# Reshaping a minibinder against a Fis family regulator

A leucine on a helix near the N-terminus, with an arginine and a glutamate one turn before it and a second leucine one turn after, marked this site on a Fis family transcriptional regulator from Burkholderiaceae. The binder was a helical miniprotein of 68 residues.

Target: MDQASVREQSLTSHLALAACRDGHGNGHLFNELMRTVYLAWFLQQDGYGNEPVGRFKAAEYAVEAALELAHAANEWVLAEDAVPVFKSLLALHDAQLATVPQHKIVSADRRLRQFLAGTASSPVPDADPDGMS

Starting binder: KKKKKKKKKKKAKKFLKKILEENRDKLEELGIKNIEDLFERYKDALSFINSVLDKEELKTIWDEFKNQ

Co-folded model of the target and the binder:
């Protein structure tokens, strides 16, 4: 991935978070956030990053809660305590996109597509409550 | 009605100014030179602003951002 493509993906994710944080979220924007979280997870599993697994689960829980509220009340809400979680994961992914070899990024994207085509509910294992940090 | 519309504009201006400053480095590296290009590339996240701010207001905010 060239540097311009890296910056475009990073800007897409950061703008999605800003809109969702400011009350202008929608299903597409939350999907963009989750795609970024899952890509960051796959790259971390390949050795690129050191965020606790609980942070990825917290991001998942926040999107699941937003989806439930949107379904029940037609309102997409990102919880305020989730904003720092997404900020840290988007920063991780920015660093990954800047340093990780292109073939690893392509591989992570393939794993994301395979996950989406399958039946699993999450690629991220459940966090031990004591292991959140 | 007039107060509600003014409040929406103020909020949208604050939002746009904030995202421009927070992403200054990325915008510069991408070579995004005008507000129209930004909105076309990122319309999913920014389209709500187009319903509130007109082209002159957007251009004013962009010009202020560039002058910093």

All structures and changes in binding here were predicted by computer, and none was measured.

That leucine, target L11, was initially surrounded by binder N23, K26, L30 and Y42. Target L15 met binder I19, Y42 and A45, while binder F15 covered target A18, A19 and D22. Binder K26, E29 and R41 formed salt bridges with target D94, R7 and E8, respectively. Each round altered the best design so far, called the parent sequence, and replacements were carried forward only when the variant ranked higher.

## Round 1: D44E

The replacement D44E left predicted binding about the same and was not kept. In the binder's third helix, aspartate had rested against target H28 and hydrogen-bonded to it. The longer glutamate bonded to target N26 instead and touched H28 and L29, apparently an even trade.

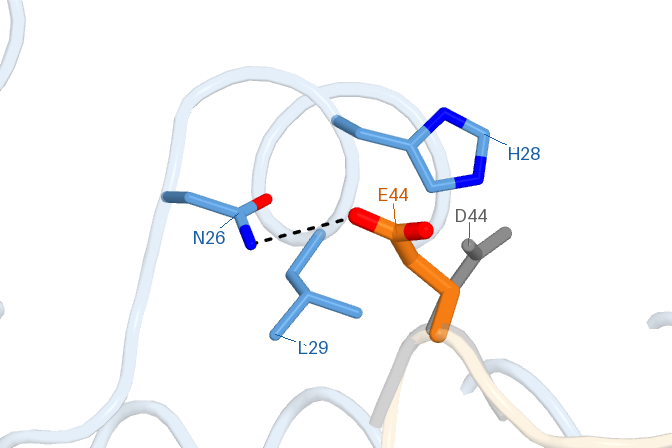
Binder D44E, with the old side chain in gray, the new one in orange, and target N26, H28 and L29 in blue. These views use one predicted model apiece and draw its polar contacts as dashes; the discussion ignores those that don't recur across predictions.

## Round 2: K11R

With K11R, the design ranked roughly level with the parent sequence, which stayed in place. Lysine in the binder's first helix only grazed target D22, and arginine did the same. Despite the opposite charges, neither formed a salt bridge.

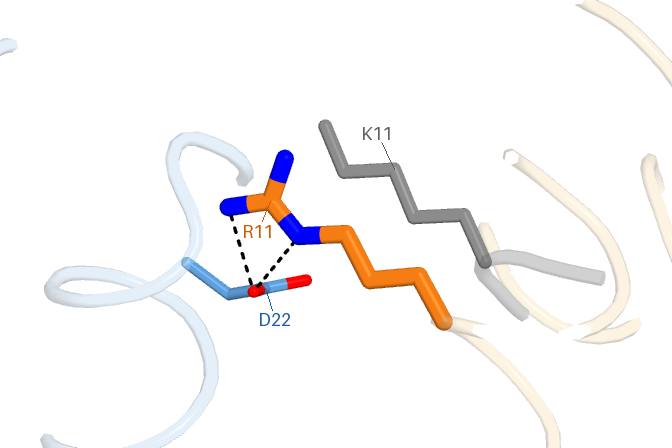
Binder K11R beside target D22.

## Round 3: E29Y, D44K and L46Q

Together, E29Y, D44K and L46Q made predicted binding far weaker. The variant could not be placed reliably on the target, so only the old contacts offered clues. Tyrosine could not preserve binder E29's salt bridge to target R7, lysine reversed the charge beside target H28, and glutamine added polarity near target L15. Any of these could have contributed.

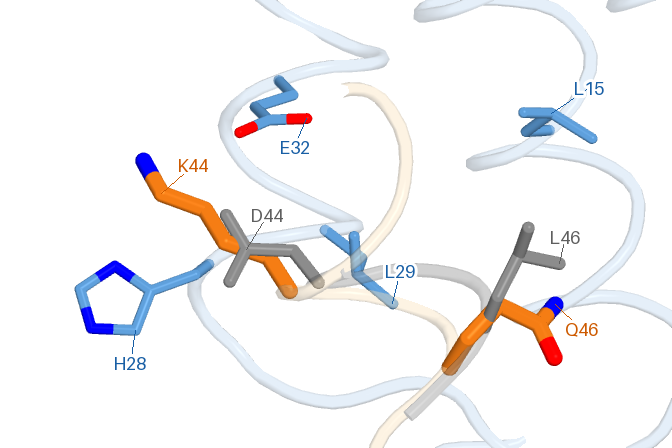
Binder D44K and L46Q with target L15, H28, L29 and E32.

## Round 4: K18I

K18I alone ranked lower. This first-helix lysine sat near target R21, so removing its positive charge might have been expected to relieve repulsion. Instead the binding mode became uncertain, and the contacts did not explain why.

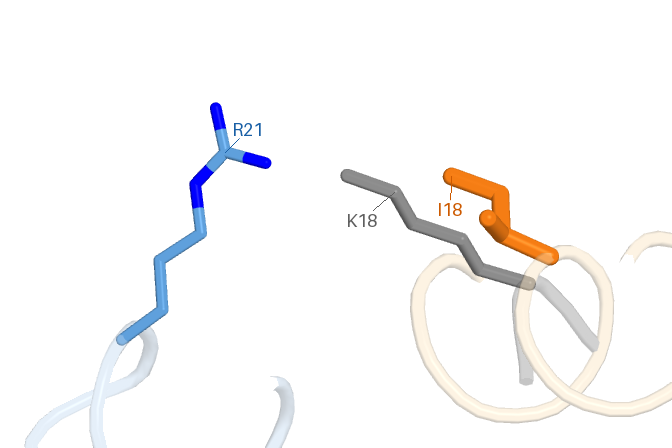
Binder K18I beside target R21.

## Round 5: L27I

L27I gave stronger predicted binding and entered the parent sequence. Both side chains only brushed target L11 from the first helix, but elsewhere binder Y42 gained a hydrogen bond to the backbone of target E8. The benefit may have been indirect, with the beta-branched isoleucine adjusting how the binder settled.

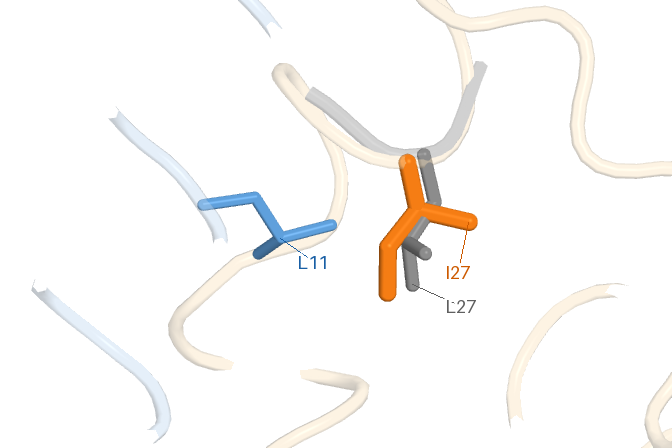
Binder L27I beside target L11.

## Round 6: K18A and L46Q

The pair K18A and L46Q ranked far lower, and no dependable complex emerged. Once again, removing the charge near target R21 brought no evident relief. Binder L46 had hardly reached target L15, so any cost of glutamine may have lain in the binder's own packing, though the two replacements could not be separated.

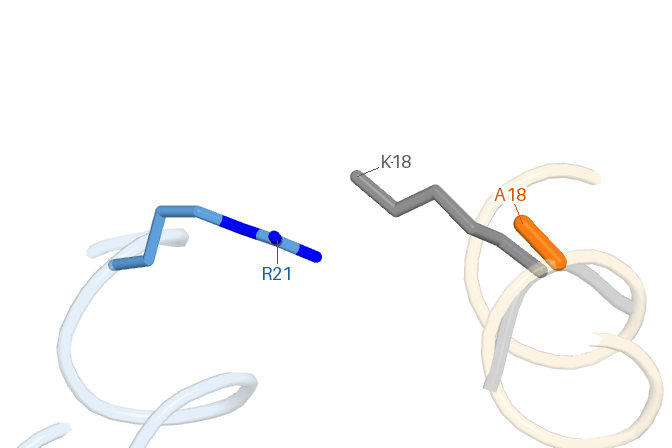
Binder K18A near target R21, with the variant laid onto the earlier design's pose.

## Round 7: L30I and F48I

Predicted binding was weaker after L30I and F48I. Both positions kept their target partners: R7, E8 and L11 for binder residue 30, and H24 for residue 48. However, a salt bridge that the parent sequence made between binder E22 and target R21 disappeared, suggesting that the new shapes disturbed the fit at a distance.

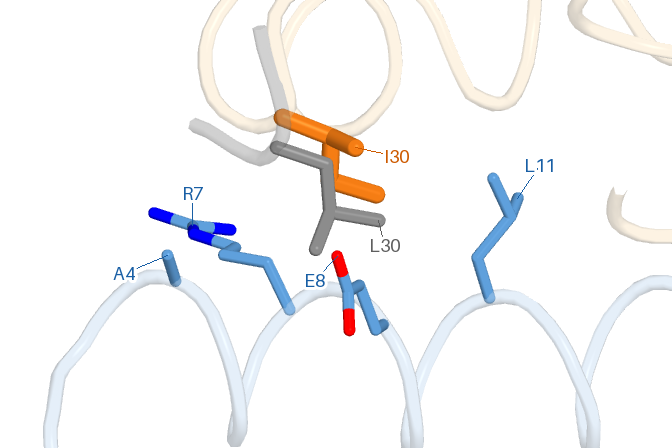
Binder L30I with target A4, R7, E8 and L11.

## Round 8: Y42N and A45P

Combining Y42N with A45P lowered the ranking. The binder's loop tyrosine had covered target L11, T12 and L15. Asparagine kept L15 and hydrogen-bonded to T12, but lost L11 and the backbone bond to E8. Proline, in the third helix, reached target L29 as well as L15, while binder K26 lost a contact with target H14. Either the missing ring or proline's backbone constraint could have been costly.

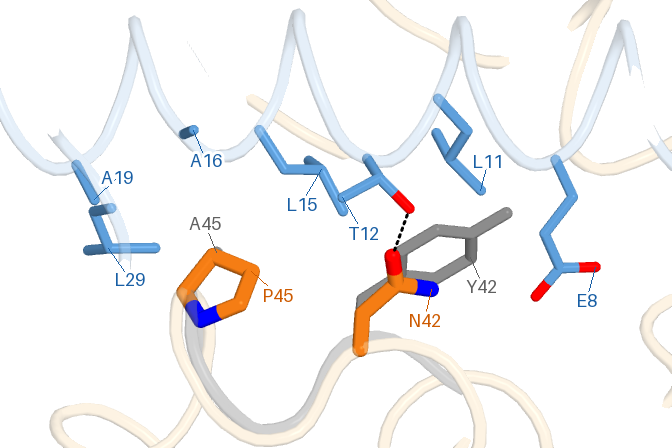
Binder Y42N and A45P with target E8, L11, T12, L15 and L29.

## Round 9: Y42F and D44H

Y42F with D44H ranked higher, and both were carried forward. Phenylalanine gave up the hydrogen bond to target E8 but lay against E8, L11, T12 and L15. Histidine stayed against target H28 without aspartate's hydrogen bond, and binder R41's salt bridge to target E8 became a simple contact. Close packing seemed to matter more here than those polar bonds.

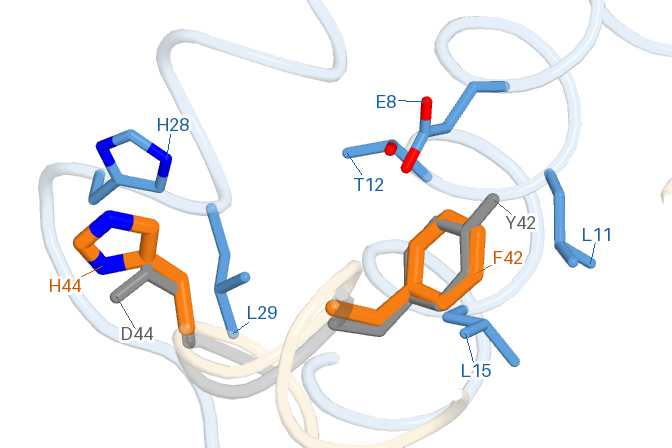
Binder Y42F and D44H with target E8, L11, T12, L15, H28 and L29.

## Round 10: K26M and L30K

With K26M and L30K, predicted binding was much weaker, and the binder's position was unresolved. Methionine could not supply binder K26's salt bridge to target D94, while the new lysine put a charge where leucine had met target R7, E8 and L11. A positive group beside an arginine and a leucine was a plausible liability.

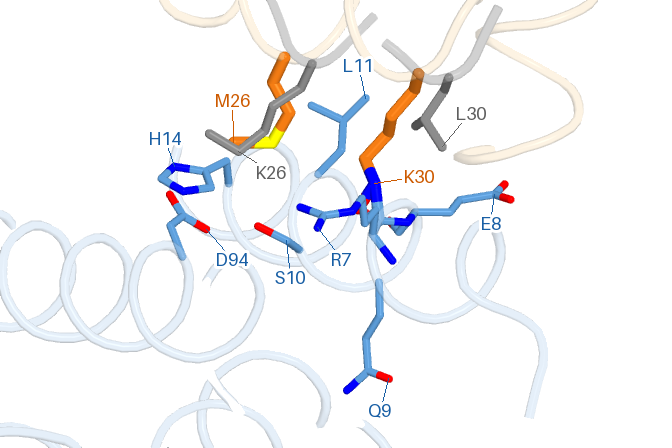
Binder K26M and L30K with target R7, E8, L11, H14 and D94.

## Round 11: K18Y, E22Y and F48L

The variant carrying K18Y, E22Y and F48L ranked far below the parent sequence and had no trustworthy bound arrangement. Bulky tyrosines replaced both charged binder residues near target R21, including its salt-bridge partner E22. Leucine also removed the aromatic ring beside target H24, so the damage could have arisen at either patch.

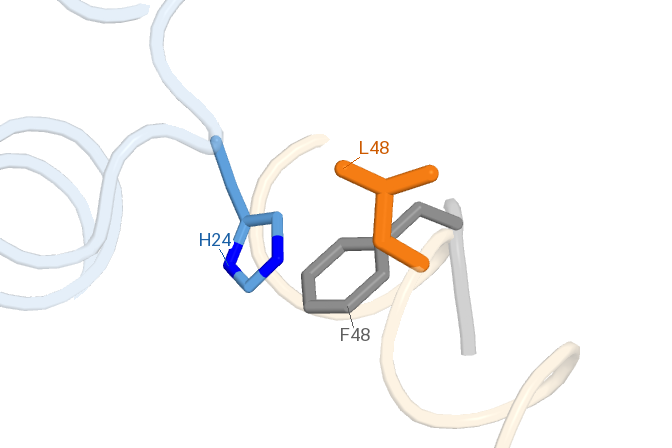
Binder F48L beside target H24.

## Round 12: K18R, E22M and F42Y

K18R, E22M and F42Y weakened predicted binding greatly. Arginine found a salt bridge to target D22, but methionine lost the one to target R21 and held no lasting contact. The restored tyrosine and binder R41 both lost their packing against target E8, and binder K26 left target H14. The new ion pair apparently could not offset these losses.

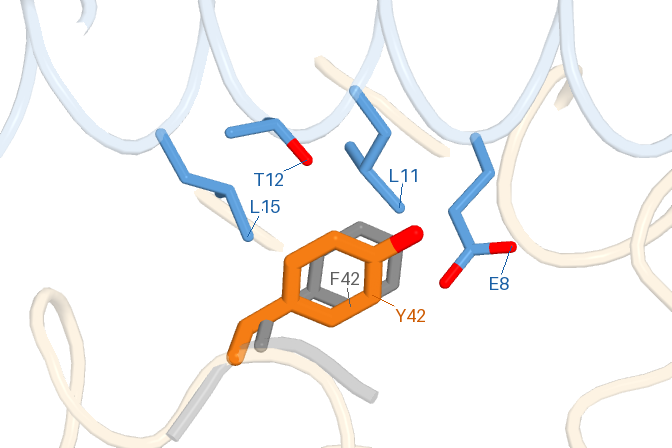
Binder F42Y with target E8, L11, T12 and L15.

## Round 13: I19V and E29D

I19V and E29D ranked higher and joined the parent sequence. Both shortened first-helix side chains. Valine still met target L15, whereas aspartate lost the salt bridge to target R7 and only skimmed it. Meanwhile binder R41 recovered its salt bridge to target E8. That exchange may have helped, but the contacts did not clearly account for the gain.

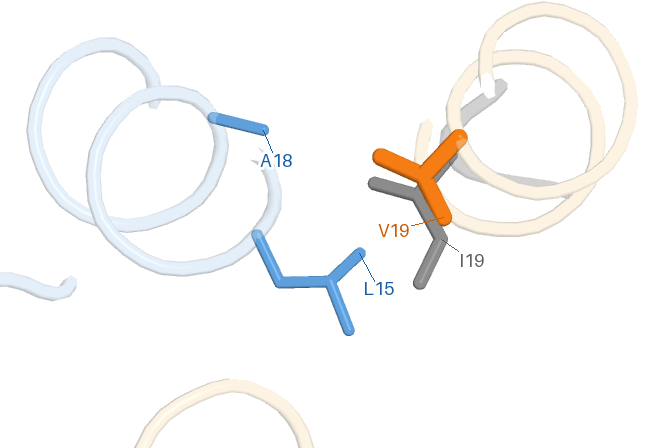
Binder I19V with target L15 and A18.

## Round 14: L46I and F48Y

After L46I and F48Y, predicted binding was far weaker. Isoleucine lost a marginal contact with target L15, and tyrosine lay against target H24 as phenylalanine had. Such small contact changes left the size of the drop unexplained, although beta branching within the third helix or the added hydroxyl might have fitted poorly.

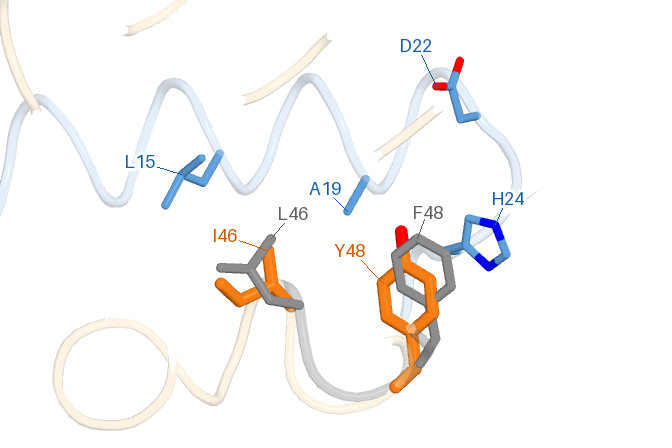
Binder L46I and F48Y with target L15, A19, D22 and H24.

## Round 15: F15D and F48R

F15D and F48R sent the ranking sharply lower. Aspartate gave up the ring's cover of target A18, A19 and D22 and placed a like charge near D22. Arginine hydrogen-bonded to the backbone of target H24 and G25 and reached N26 and L29. Other gains included a salt bridge from binder K11 to target D22, but binder L30 left target L11. Added polar contacts seemed a poor substitute for hydrophobic cover.

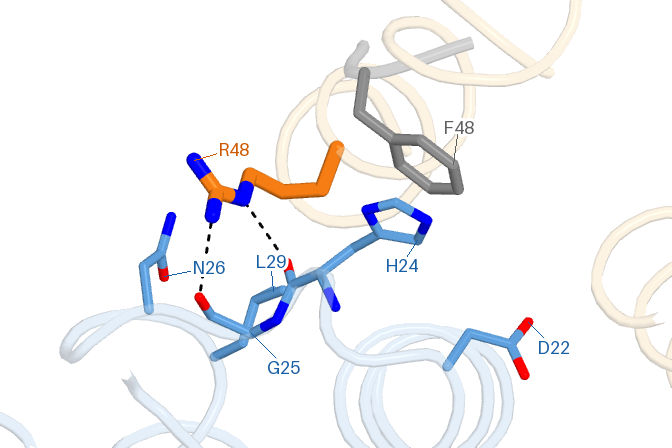
Binder F48R with target D22, H24, G25, N26 and L29.

## Round 16: A45E, L46R and F48A

The third-helix replacements A45E, L46R and F48A gave much weaker predicted binding. Glutamate lay against target L15 and L29 and near target E32, probably an unfavorable setting for an acid. Arginine found no stable partner, while alanine still touched target H24. Binder D29 gained a salt bridge to target R7, but binder R41 lost its bridge to target E8, and binder L30 parted from target L11.

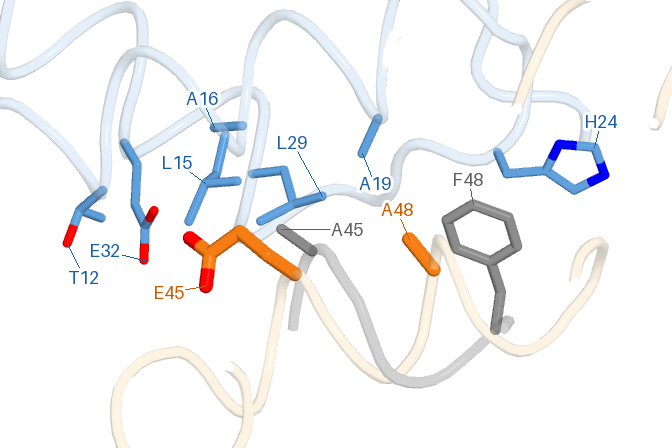
Binder A45E and F48A with target L15, H24, L29 and E32.

## Round 17: D29E, I32A and A45D

D29E, I32A and A45D ranked far lower. Glutamate remained at the fringe of target R7, and alanine in the binder's loop lost a faint contact with target L11. Aspartate met target L15 and L29, while binder L30 came away from target R7 and L11. Again, an acid among leucines may have unsettled the interface.

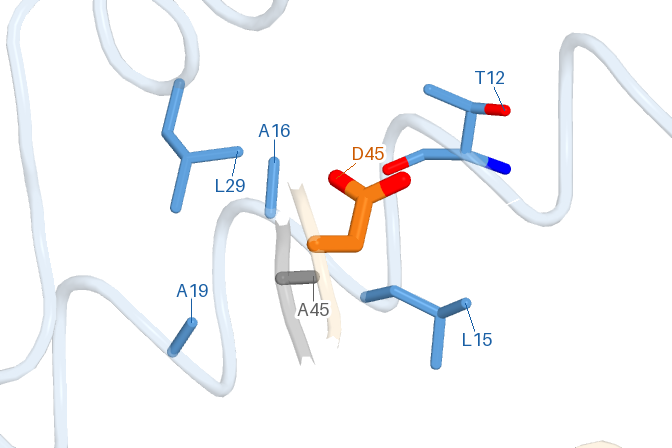
Binder A45D with target T12, L15, A16, A19 and L29.

## Round 18: K26R, L30E and F48V

Predicted binding fell steeply with K26R, L30E and F48V, and the complex could not be modelled with confidence. Arginine preserved the charge that had paired with target D94. Likelier suspects were the acid introduced where leucine had touched target E8 and L11, and the loss of the ring beside target H24.

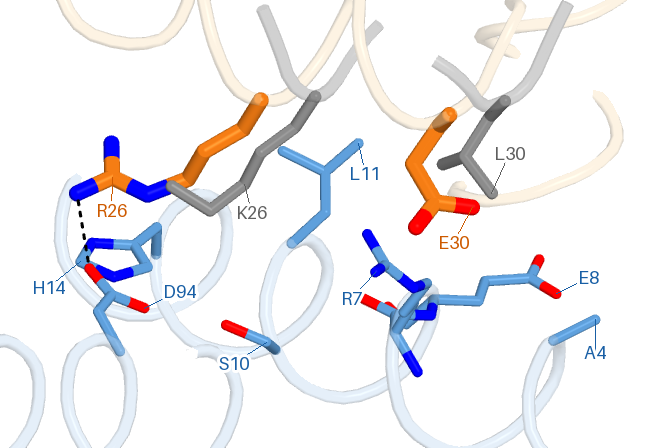
Binder K26R and L30E with target R7, E8, L11, H14 and D94.

## Round 19: K26Y, D29E and L30A

K26Y, D29E and L30A made predicted binding stronger, and all were kept. Tyrosine exchanged lysine's salt bridge to target D94 for a hydrogen bond and spread across target R7, S10, L11 and H14. Glutamate restored the salt bridge to target R7. Alanine retained target R7 and E8 but released L11, which binder I27 now met more fully. The smaller residue 30 may have made room for the ring one turn away.

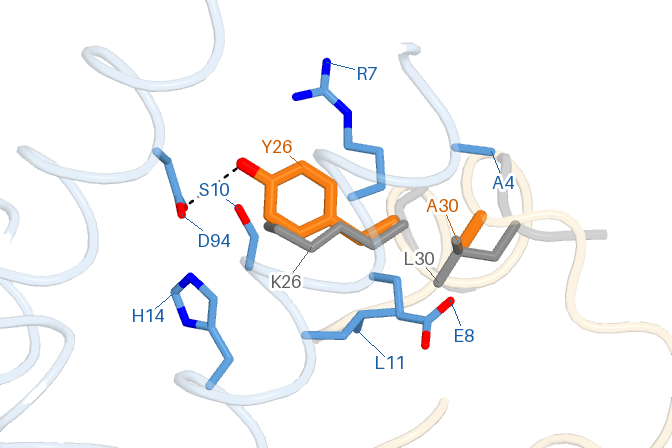
Binder K26Y and L30A with target R7, E8, S10, L11, H14 and D94.

## The final design and what the target favored

Round 19 produced the best design, which ranked far higher than the start and had a confidently predicted interface. It carried I19V, K26Y, L27I, L30A, Y42F and D44H, with position 29 back at glutamate. Of these, only L27I had been tested alone.

Final binder: KKKKKKKKKKKAKKFLKKVLEENRDYIEEAGIKNIEDLFERFKHALSFINSVLDKEELKTIWDEFKNQ

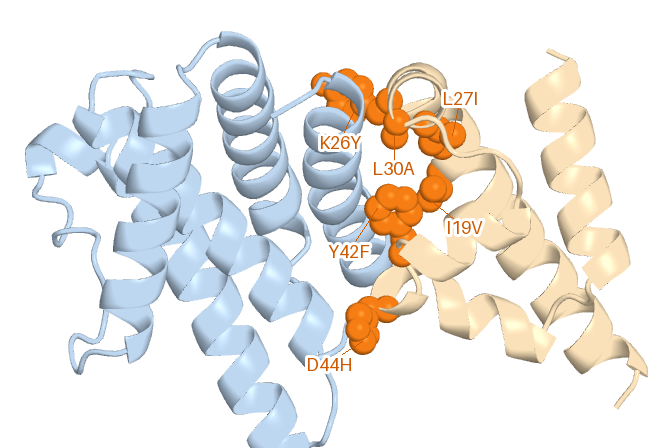
The final complex, with the target in pale blue, the binder in pale orange, and side chains that differ from the start as orange spheres.

The predictions favored largely nonpolar cover over target L11 and L15. On the binder, that meant phenylalanine at 42 spanning both leucines, isoleucine at 27, compact valine and alanine at 19 and 45, and tyrosine at 26 paired with alanine at 30. Binder F15 against target A18 and A19, and binder F48 against target H24, extended that surface. Every variant that changed either ranked lower, though always with other replacements present.

Polar residues suited the edges, where binder E29 and R41 paired with target R7 and E8, and binder H44 met target H28. Position 29 accepted either acid, depending on its neighbors. The predictions argued against charge at binder positions 15, 30 and 48, acids or proline at 45, and replacing binder E22 or L46, all on evidence from combined changes. They also favored keeping binder K18, despite its like-charged neighbor on the target.